# Side-chain replacements in a nanobody against a YCII-related protein

Target, a YCII-related domain-containing protein from Actinomycetota: MKYAMLIYGDDSQWVDLPGEEKVKLRAEEMPRWVALFEELQKADPDVSGHELDGRTTAKVVRVRDGERIVTDGPFAETKEVVGGVFLADLPDLDEAIRLASQIPVAEMGSIEIRPVVQ

Starting binder, a 122-residue nanobody: QVQLVESGGGLVQAGASLRLSCAASGSSGVKFLIDVGWYRQAPGKQRELVAAIMAFGGYINYADSVKGRFTISRDRAKNMVYLQMNSLKPEDTAVYYCNFFYWRGGKHQESWGQGTQVTVSS

Folding the sequences together gives this model.
Amino acid sequence: MKYAMLIYGDDSQWVDLPGEEKVKLRAEEMPRWVALFEELQKADPDVSGHELDGRTTAKVVRVRDGERIVTDGPFAETKEVVGGVFLADLPDLDEAIRLASQIPVAEMGSIEIRPVVQ
Amino acid sequence: QVQLVESGGGLVQAGASLRLSCAASGSSGVKFLIDVGWYRQAPGKQRELVAAIMAFGGYINYADSVKGRFTISRDRAKNMVYLQMNSLKPEDTAVYYCNFFYWRGGKHQESWGQGTQVTVSS
């Protein structure tokens, strides 16, 4: 079944961790990304992923009584905003959860998993 | 293969500012960009991380020595990466390199630019 994995992060919390901690985290995260992409591609050779630009580039469009209304940014007061999406055909939800937990952003943000209606 | 070209280096006085640019080309077929960054190498020293952006809403990472003075940013539409360097010090003197880490052709790949010299006189 195909799943969407929506990657949410709080871009207002791009906190300057001490450099030693950031270097250690980055050195540990790169092999995790490599391993994750190897598993995703093995499970679905057509796996797709799209990084989204930051919240300041977002527009919200509504139509009310025939009038178009356009506003900046995400419409809600949220700490986390979507920063990317993966689409992958995976065996089941348990496998989707296991792979999503390996996305490094999951440790500071959230991964929302939704089955894609086919 | 992704090709990277840095620009914006030069000779400046301590306390000045510079903005480095990294232009990426040849990125067709890149499936995922994972990480972009700036590194520097002073004479007789190892190349060190200056700043990096992890993709997909990940961390921005700064070396302690540049925190508060340097800002890394991306223009995703123009396929550019920037390093704004404020309050430059003589110890910032180095060759600065742009680096992309990405997924292409079923494998991770890494590209480096040729480097741009930054020299800060006291």

The site combines a helical face of the target (Lys22, Arg26, Glu29, Met30, Trp33, Val34, Phe37) with strands bearing Ile7, Ser48 to Glu51 and Phe86, and neighbouring loops. Numbering is sequential along each chain rather than by an antibody scheme.

All structures and binding changes are computed, and none has been confirmed by measurement. Each step alters the best binder so far, called the parent, and is compared with it.

## Step 1: Phe101→Asn

Binding by the Phe101→Asn variant is predicted to surpass that of the parent. In CDR3, Phe101 lies against target Met30 and Val34, whereas the smaller, polar Asn reaches only Met30. The contacts do not explain the gain. Asn101 is carried forward.

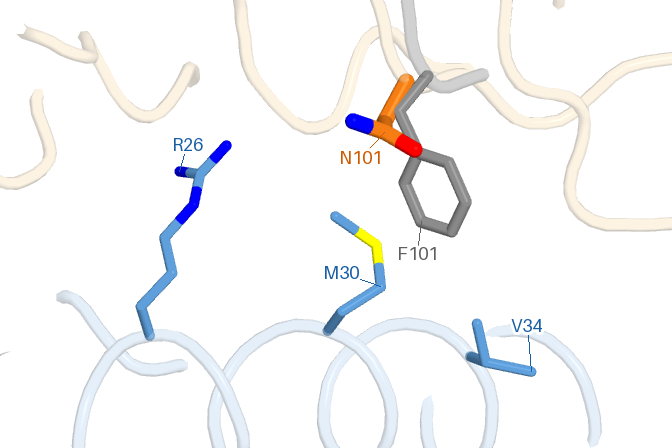
Phe101→Asn beside target Arg26, Met30 and Val34, with the old side chain gray, the new one orange and target residues blue. The close-ups each come from a single predicted structure, whose polar contacts are dashed; some don't hold up in repeat predictions, and the text doesn't count them.

## Step 2: Asp35→Gly

There is reason to expect that Asp35→Gly makes binding neither stronger nor weaker. The CDR1 salt bridge to target Arg26 disappears, as does the hydrogen bond from binder Tyr39 to that arginine, while binder Met54 gains contact with target Met30. The bridge may barely repay the cost of stripping water from its charges. Asp35 stays.

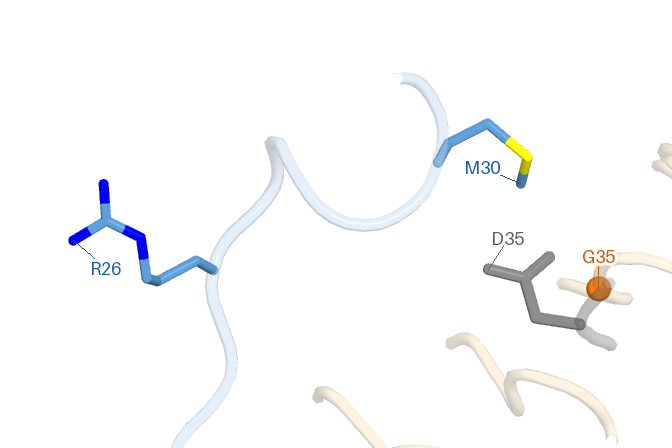
Asp35→Gly near target Arg26 and Met30.

## Step 3: Lys31→Ile

The binder carrying Lys31→Ile is predicted to underperform the parent. Lys31 in CDR1 hydrogen-bonds to the backbone of target Pro45 and Val47, whereas Ile only grazes Val47 and Gly49. A short, branched hydrocarbon offers backbone carbonyls no donor, which probably accounts for the loss. Lys31 stays.

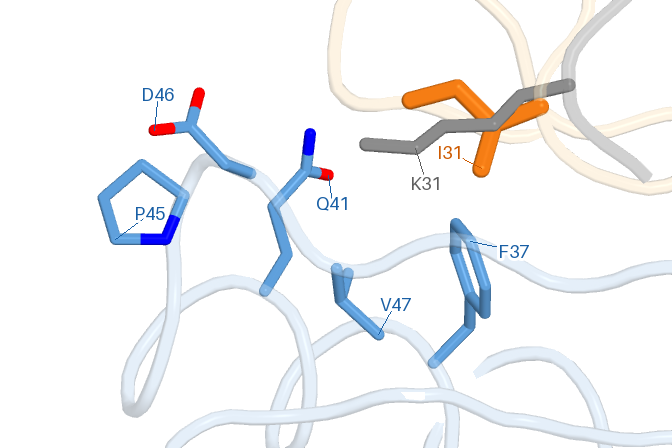
Lys31→Ile near target Pro45, Asp46 and Val47.

## Step 4: Asp35→Leu/Gly58→Ala

The computed outcome of Asp35→Leu/Gly58→Ala is a loss of target engagement. Leu35 exchanges the salt bridge for nonpolar contact with target Arg26 and Met30. In CDR2, Ala58 brushes target Asp10 and Trp14 as well as Val105. Since Gly35 is tolerated, the missing bridge alone is an unlikely cause; added bulk at either position could be responsible. Neither replacement is kept.

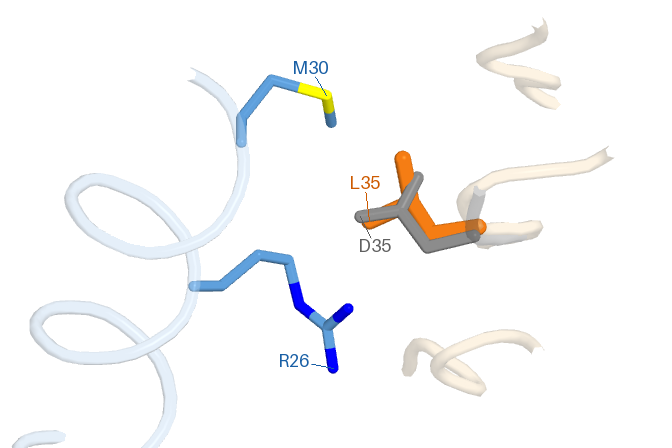
Asp35→Leu beside target Arg26 and Met30.

## Step 5: Phe32→Leu

With Phe32→Leu, predicted engagement is reduced relative to the parent. Phe32 in CDR1 rests against target Phe37, Ser48, Gly49 and Phe86. Leu keeps all but Ser48, and binder Lys31 loses its nonpolar contact with target Val47. A flat ring may fill this aromatic patch better than a branched chain. The replacement is dropped.

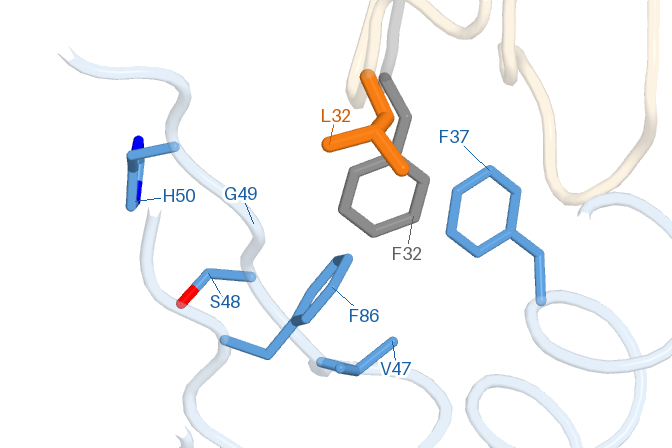
Phe32→Leu among target Phe37, Ser48, Gly49 and Phe86.

## Step 6: Phe32→Tyr

Modelled binding by the Phe32→Tyr variant exceeds that of the parent. Tyr meets target Phe37, Gly49 and Phe86 and gives up the same contacts as Leu, so those losses cannot explain the difference between them. The retained ring plausibly matters, although no contact accounts for the advantage over Phe. Tyr32 is carried forward.

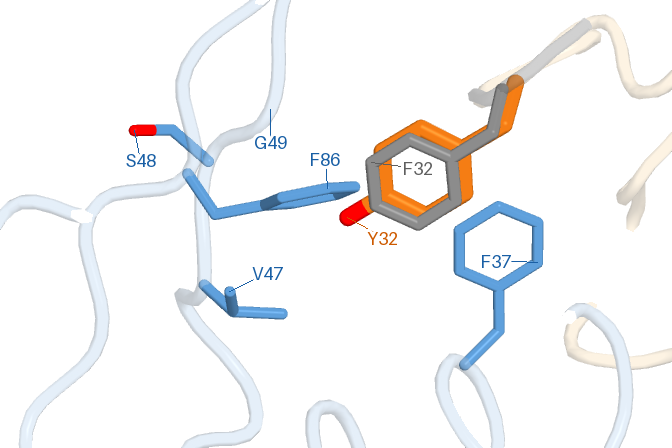
Phe32→Tyr among target Phe37, Gly49 and Phe86.

## Step 7: Gly57→Ile/Asn101→Ile

Gly57→Ile/Asn101→Ile is expected to make binding much weaker. In the parent, Gly57 of CDR2 skims target Gly9, Asp10, Gly83 and Val105, and Asn101 touches target Met30. The variant cannot be placed reliably on the target, so its contacts are unknown. Crowding at position 57 is conceivable, but the effects are not separable. Both replacements are dropped.

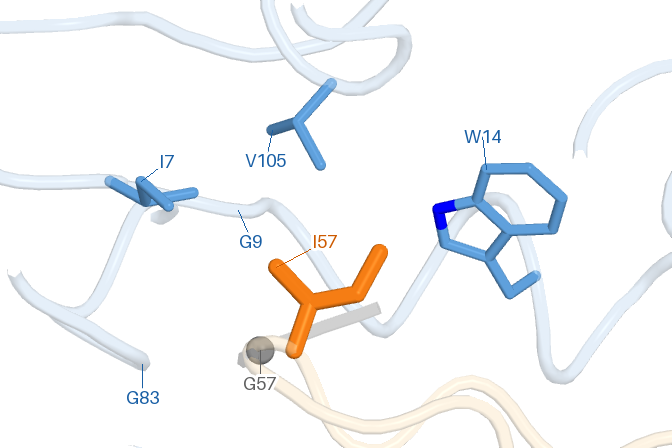
Gly57→Ile near target Gly9, Gly83 and Val105.

## Step 8: Gly58→Leu

The binder with Gly58→Leu falls short of the parent in predicted binding. Leu settles against target Gly9 and Val105, where Gly offers only slight contact with Asp11 and Val105. Neighbouring CDR2 residues gain contacts, but binder Leu49 leaves target Arg26 and binder His108 leaves target Met30. The larger side chain may shift how the whole binder sits. Gly58 stays.

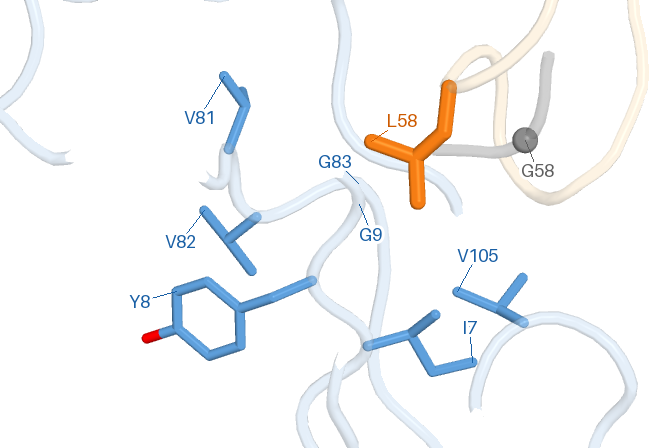
Gly58→Leu near target Gly9, Gly83 and Val105.

## Step 9: Ile60→Thr

Ile60→Thr brings essentially no change in computed engagement. Ile60 in CDR2 only grazes target Asp11 and Trp14, and Thr is similarly loose beside Lys22. So peripheral a position apparently accepts either a nonpolar or a polar branch. Ile60 stays.

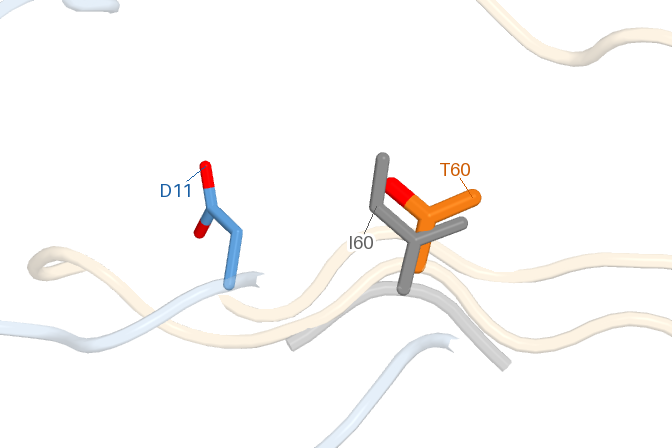
Ile60→Thr near target Asp11.

## Step 10: Phe56→Gln

Predicted engagement after Phe56→Gln is greatly reduced. Phe56 in CDR2 nestles among target Ile7, Trp33, His50, Glu51 and Phe86, with a backbone hydrogen bond to Glu51. Gln retains only the Trp33 contact. A polar amide is probably a poor filling for this largely hydrophobic pocket. Phe56 stays.

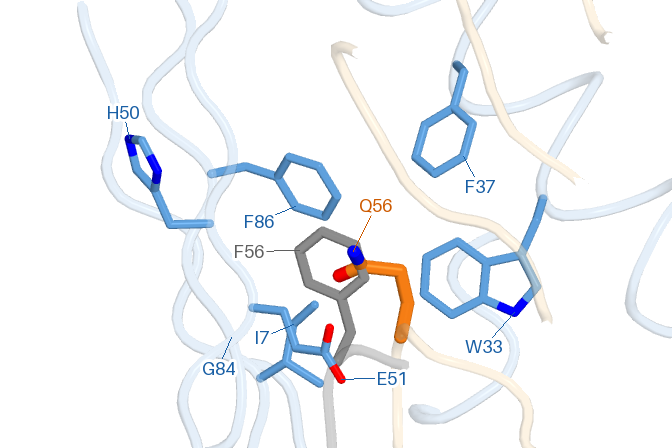
Phe56→Gln among target Ile7, Trp33, His50, Glu51 and Phe86.

## Step 11: Ala52→Trp/His108→Tyr

Binding by the Ala52→Trp/His108→Tyr variant is predicted to surpass that of the parent. In CDR2, Trp52 extends the alanine's contact with target Arg26 to Lys22; an indole suits the long stems and positive charges of such residues. In CDR3, Tyr108 covers target Met30 and Val34, as His does.

Binder Met54 also gains target Trp33 and Pro104, and the backbone of binder Tyr62 hydrogen-bonds to target Lys22, while binder Leu49 loses Arg26. This step alone cannot apportion the credit. Both replacements are carried forward.

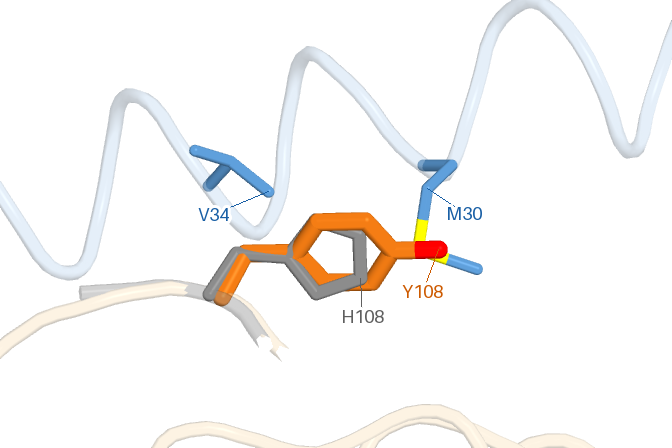
His108→Tyr beside target Met30 and Val34.

## Step 12: Phe56→Ser

There is reason to expect that Phe56→Ser weakens binding severely. Ser hydrogen-bonds to the backbone of target Gly83 but abandons the ring's contacts, and binder Met54 loses target Glu29, Trp33 and Pro104. New contacts from binder Tyr32 and Tyr59 apparently cannot offset a vacated pocket. Phe56 stays.

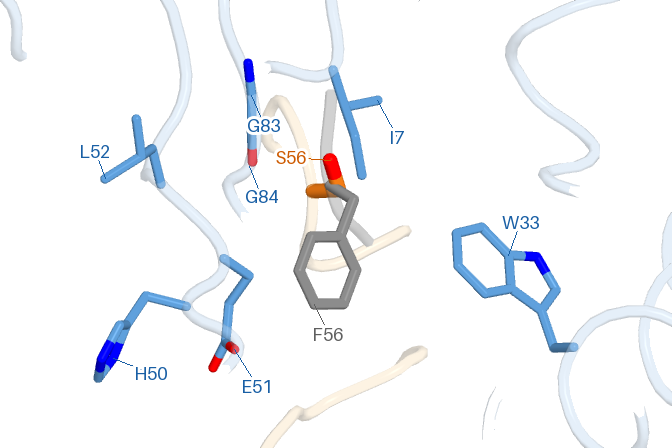
Phe56→Ser near target Ile7, Trp33, Glu51 and Gly83.

## Step 13: Asp35→Glu/Trp103→Ile

The binder carrying Asp35→Glu/Trp103→Ile is predicted to underperform the parent by a wide margin. Glu35 preserves the salt bridge to target Arg26 and also presses against Met30. Trp103 in CDR3 spans target Val34, Phe37 and Glu38, whereas Ile reaches only Phe37. Binder Met54 again loses target Glu29, Trp33 and Pro104. Either replacement could contribute, and neither is kept.

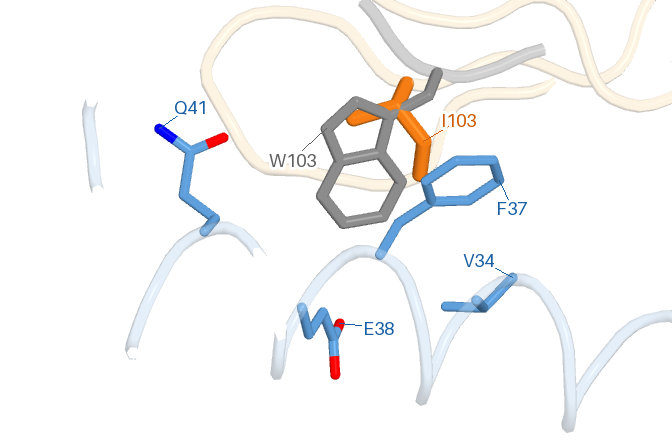
Trp103→Ile beside target Val34, Phe37 and Glu38.

## Step 14: Phe56→Met/Gly57→Val

Phe56→Met/Gly57→Val leaves computed engagement about unchanged. Met56 keeps target Ile7, His50, Glu51 and Phe86, exchanges Trp33 for Gly49 and Gly84, and moves its backbone hydrogen bond from Glu51 to Gly84. Val57 makes firmer contact than Gly with target Gly9 and Val105.

A flexible hydrophobic chain thus seems able to fill the pocket, at least alongside Val57. Binder Met54 loses the same contacts as in the preceding steps, so that loss need not be costly. The parent is retained.

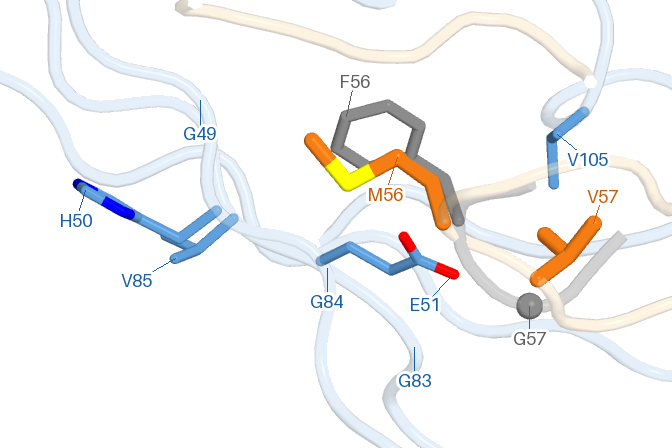
Phe56→Met/Gly57→Val near target His50, Glu51, Gly84 and Val105.

## Step 15: Trp52→Ala

With Trp52→Ala, predicted engagement falls below that of the parent. Ala keeps target Arg26 but cannot reach Lys22, and binder Leu49 returns to Arg26. Because Tyr108 remains, this reversal isolates a contribution from the indole, probably its cover of both basic side chains. Trp52 stays.

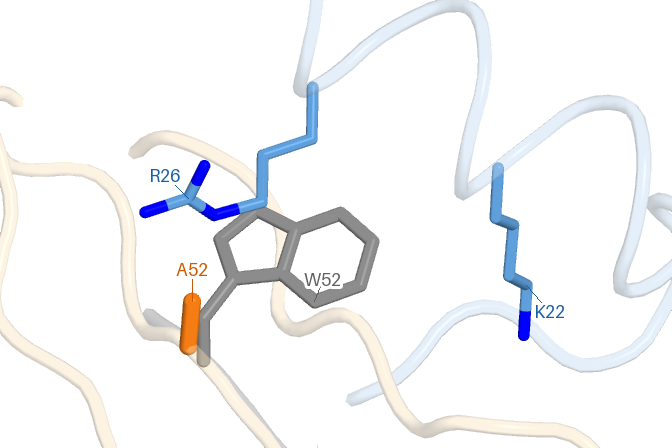
Trp52→Ala beside target Lys22 and Arg26.

## Step 16: Ile34→Leu/Ile60→Val

Modelled binding by the Ile34→Leu/Ile60→Val variant trails that of the parent. Leu34 in CDR1 meets the same target residues as Ile (Met30, Trp33 and Phe37), while Val60 loses the faint contacts with the loop around target Trp14. Binder Met54 leaves target Trp33 and Pro104, and binder Tyr59 loses its hydrogen bond to target Glu29. Altered branching at position 34 may disturb the fit, but its effect is not isolated. Neither replacement is kept.

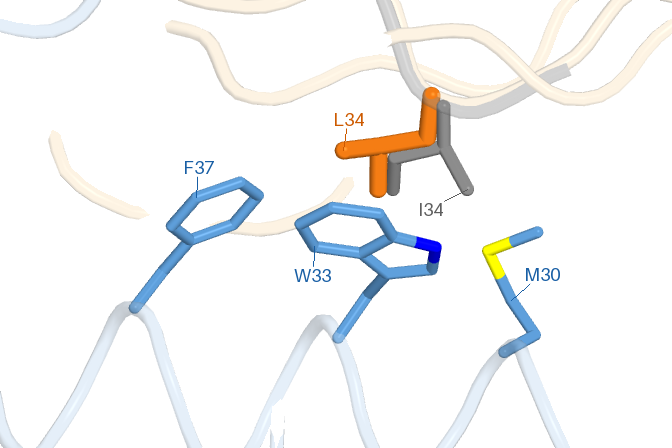
Ile34→Leu against target Met30, Trp33 and Phe37.

## Step 17: Trp103→Ile

Trp103→Ile alone is expected to make binding weaker. Contact with target Val34 and Glu38 disappears, leaving Phe37, which suggests that this stretch of helix needs the breadth of an indole. The loss is smaller than in step 13, implying that Glu35 adds a penalty there despite its salt bridge. Trp103 stays.

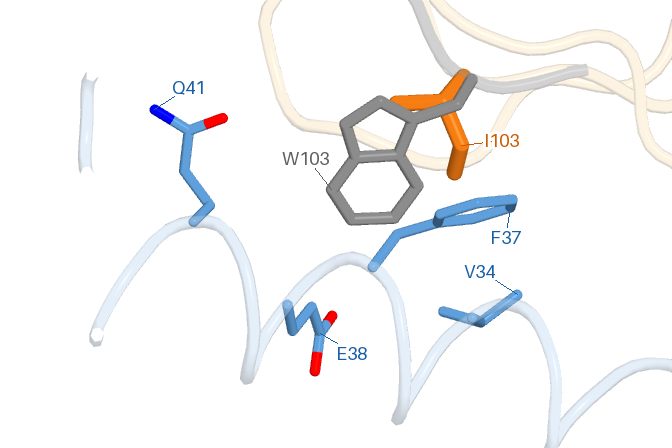
Trp103→Ile near target Val34, Phe37, Glu38 and Gln41.

## Step 18: Phe56→His

The binder with Phe56→His is predicted to fall far short of the parent. His retains target Ile7 and Glu51, including the backbone hydrogen bond, but loses Trp33, His50 and Phe86. A new hydrogen bond from binder Trp103 to target Gln41 does not compensate. Taken with Gln, Ser and Met, this suggests that hydrophobic bulk matters more than aromaticity. Phe56 stays.

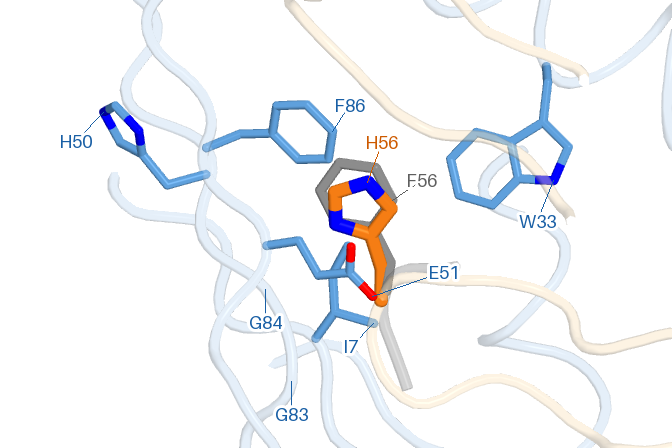
Phe56→His among target Ile7, Trp33, His50, Glu51 and Phe86.

## Step 19: Asn61→Tyr/Gly106→Tyr

The computed outcome of Asn61→Tyr/Gly106→Tyr is little change in engagement. In CDR2, Tyr61 keeps target Val15, trades Lys22 for Leu25 and hydrogen-bonds to Glu29. In CDR3, Tyr106 firms up a slight contact with target Gln41. Binder Tyr59 gives up Glu29 and instead bonds to the backbone of target Met108 and Gly109, so the gains may largely be exchanges. The parent is retained.

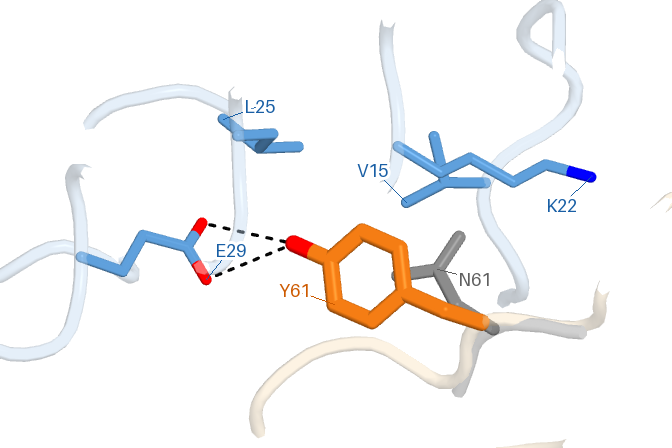
Asn61→Tyr among target Val15, Lys22, Leu25 and Glu29.

## The resulting binder

The best design carries Phe32→Tyr/Ala52→Trp/Phe101→Asn/His108→Tyr. It is predicted to bind far better than the starting nanobody, and its interface is modelled with confidence.

Its sequence is: QVQLVESGGGLVQAGASLRLSCAASGSSGVKYLIDVGWYRQAPGKQRELVAWIMAFGGYINYADSVKGRFTISRDRAKNMVYLQMNSLKPEDTAVYYCNFNYWRGGKYQESWGQGTQVTVSS

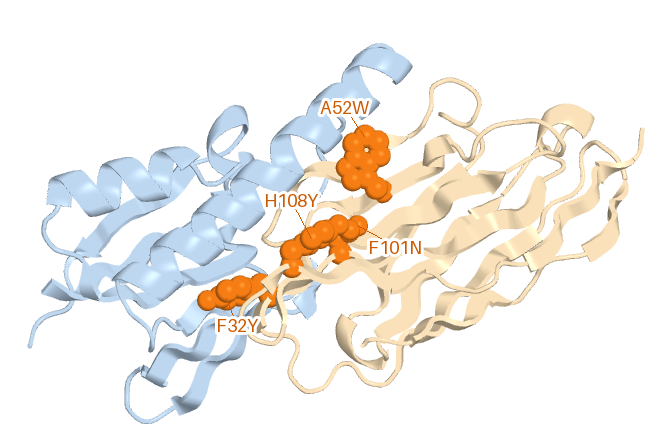
The whole final complex, with the target pale blue, the binder pale orange and side chains that differ from the start as orange spheres.

## What the target wants from a binder

The predictions favor a large hydrophobic side chain at binder position 56, in the pocket formed by target Ile7, Trp33 and Phe86. Phe serves, as does Met when paired with Val57. They also favor broad rings at other positions: Tyr32 against target Phe37 and Phe86, Trp52 across target Lys22 and Arg26, and Trp103 along target Val34 to Glu38.

Around these, the models prefer Lys31 as a donor to the target backbone, Gly at 58, and Asn over Phe at 101. Position 35 accepts Asp or Gly, and position 60 accepts Ile or Thr. Ile34 and Tyr108 cover the helix around target Met30, although their individual contributions are unresolved. Binder Lys67, Arg74 and Arg76 pair with acidic target residues but remain untested.

The predictions argue against small or polar residues at 56, aliphatic substitutes for the rings at 32, 52 and 103, and bulk at 58. They also suggest caution with longer side chains at 35 and with Ile at 57 and 101 together. Added contacts alone are a poor guide to predicted binding, since they often come at the expense of others.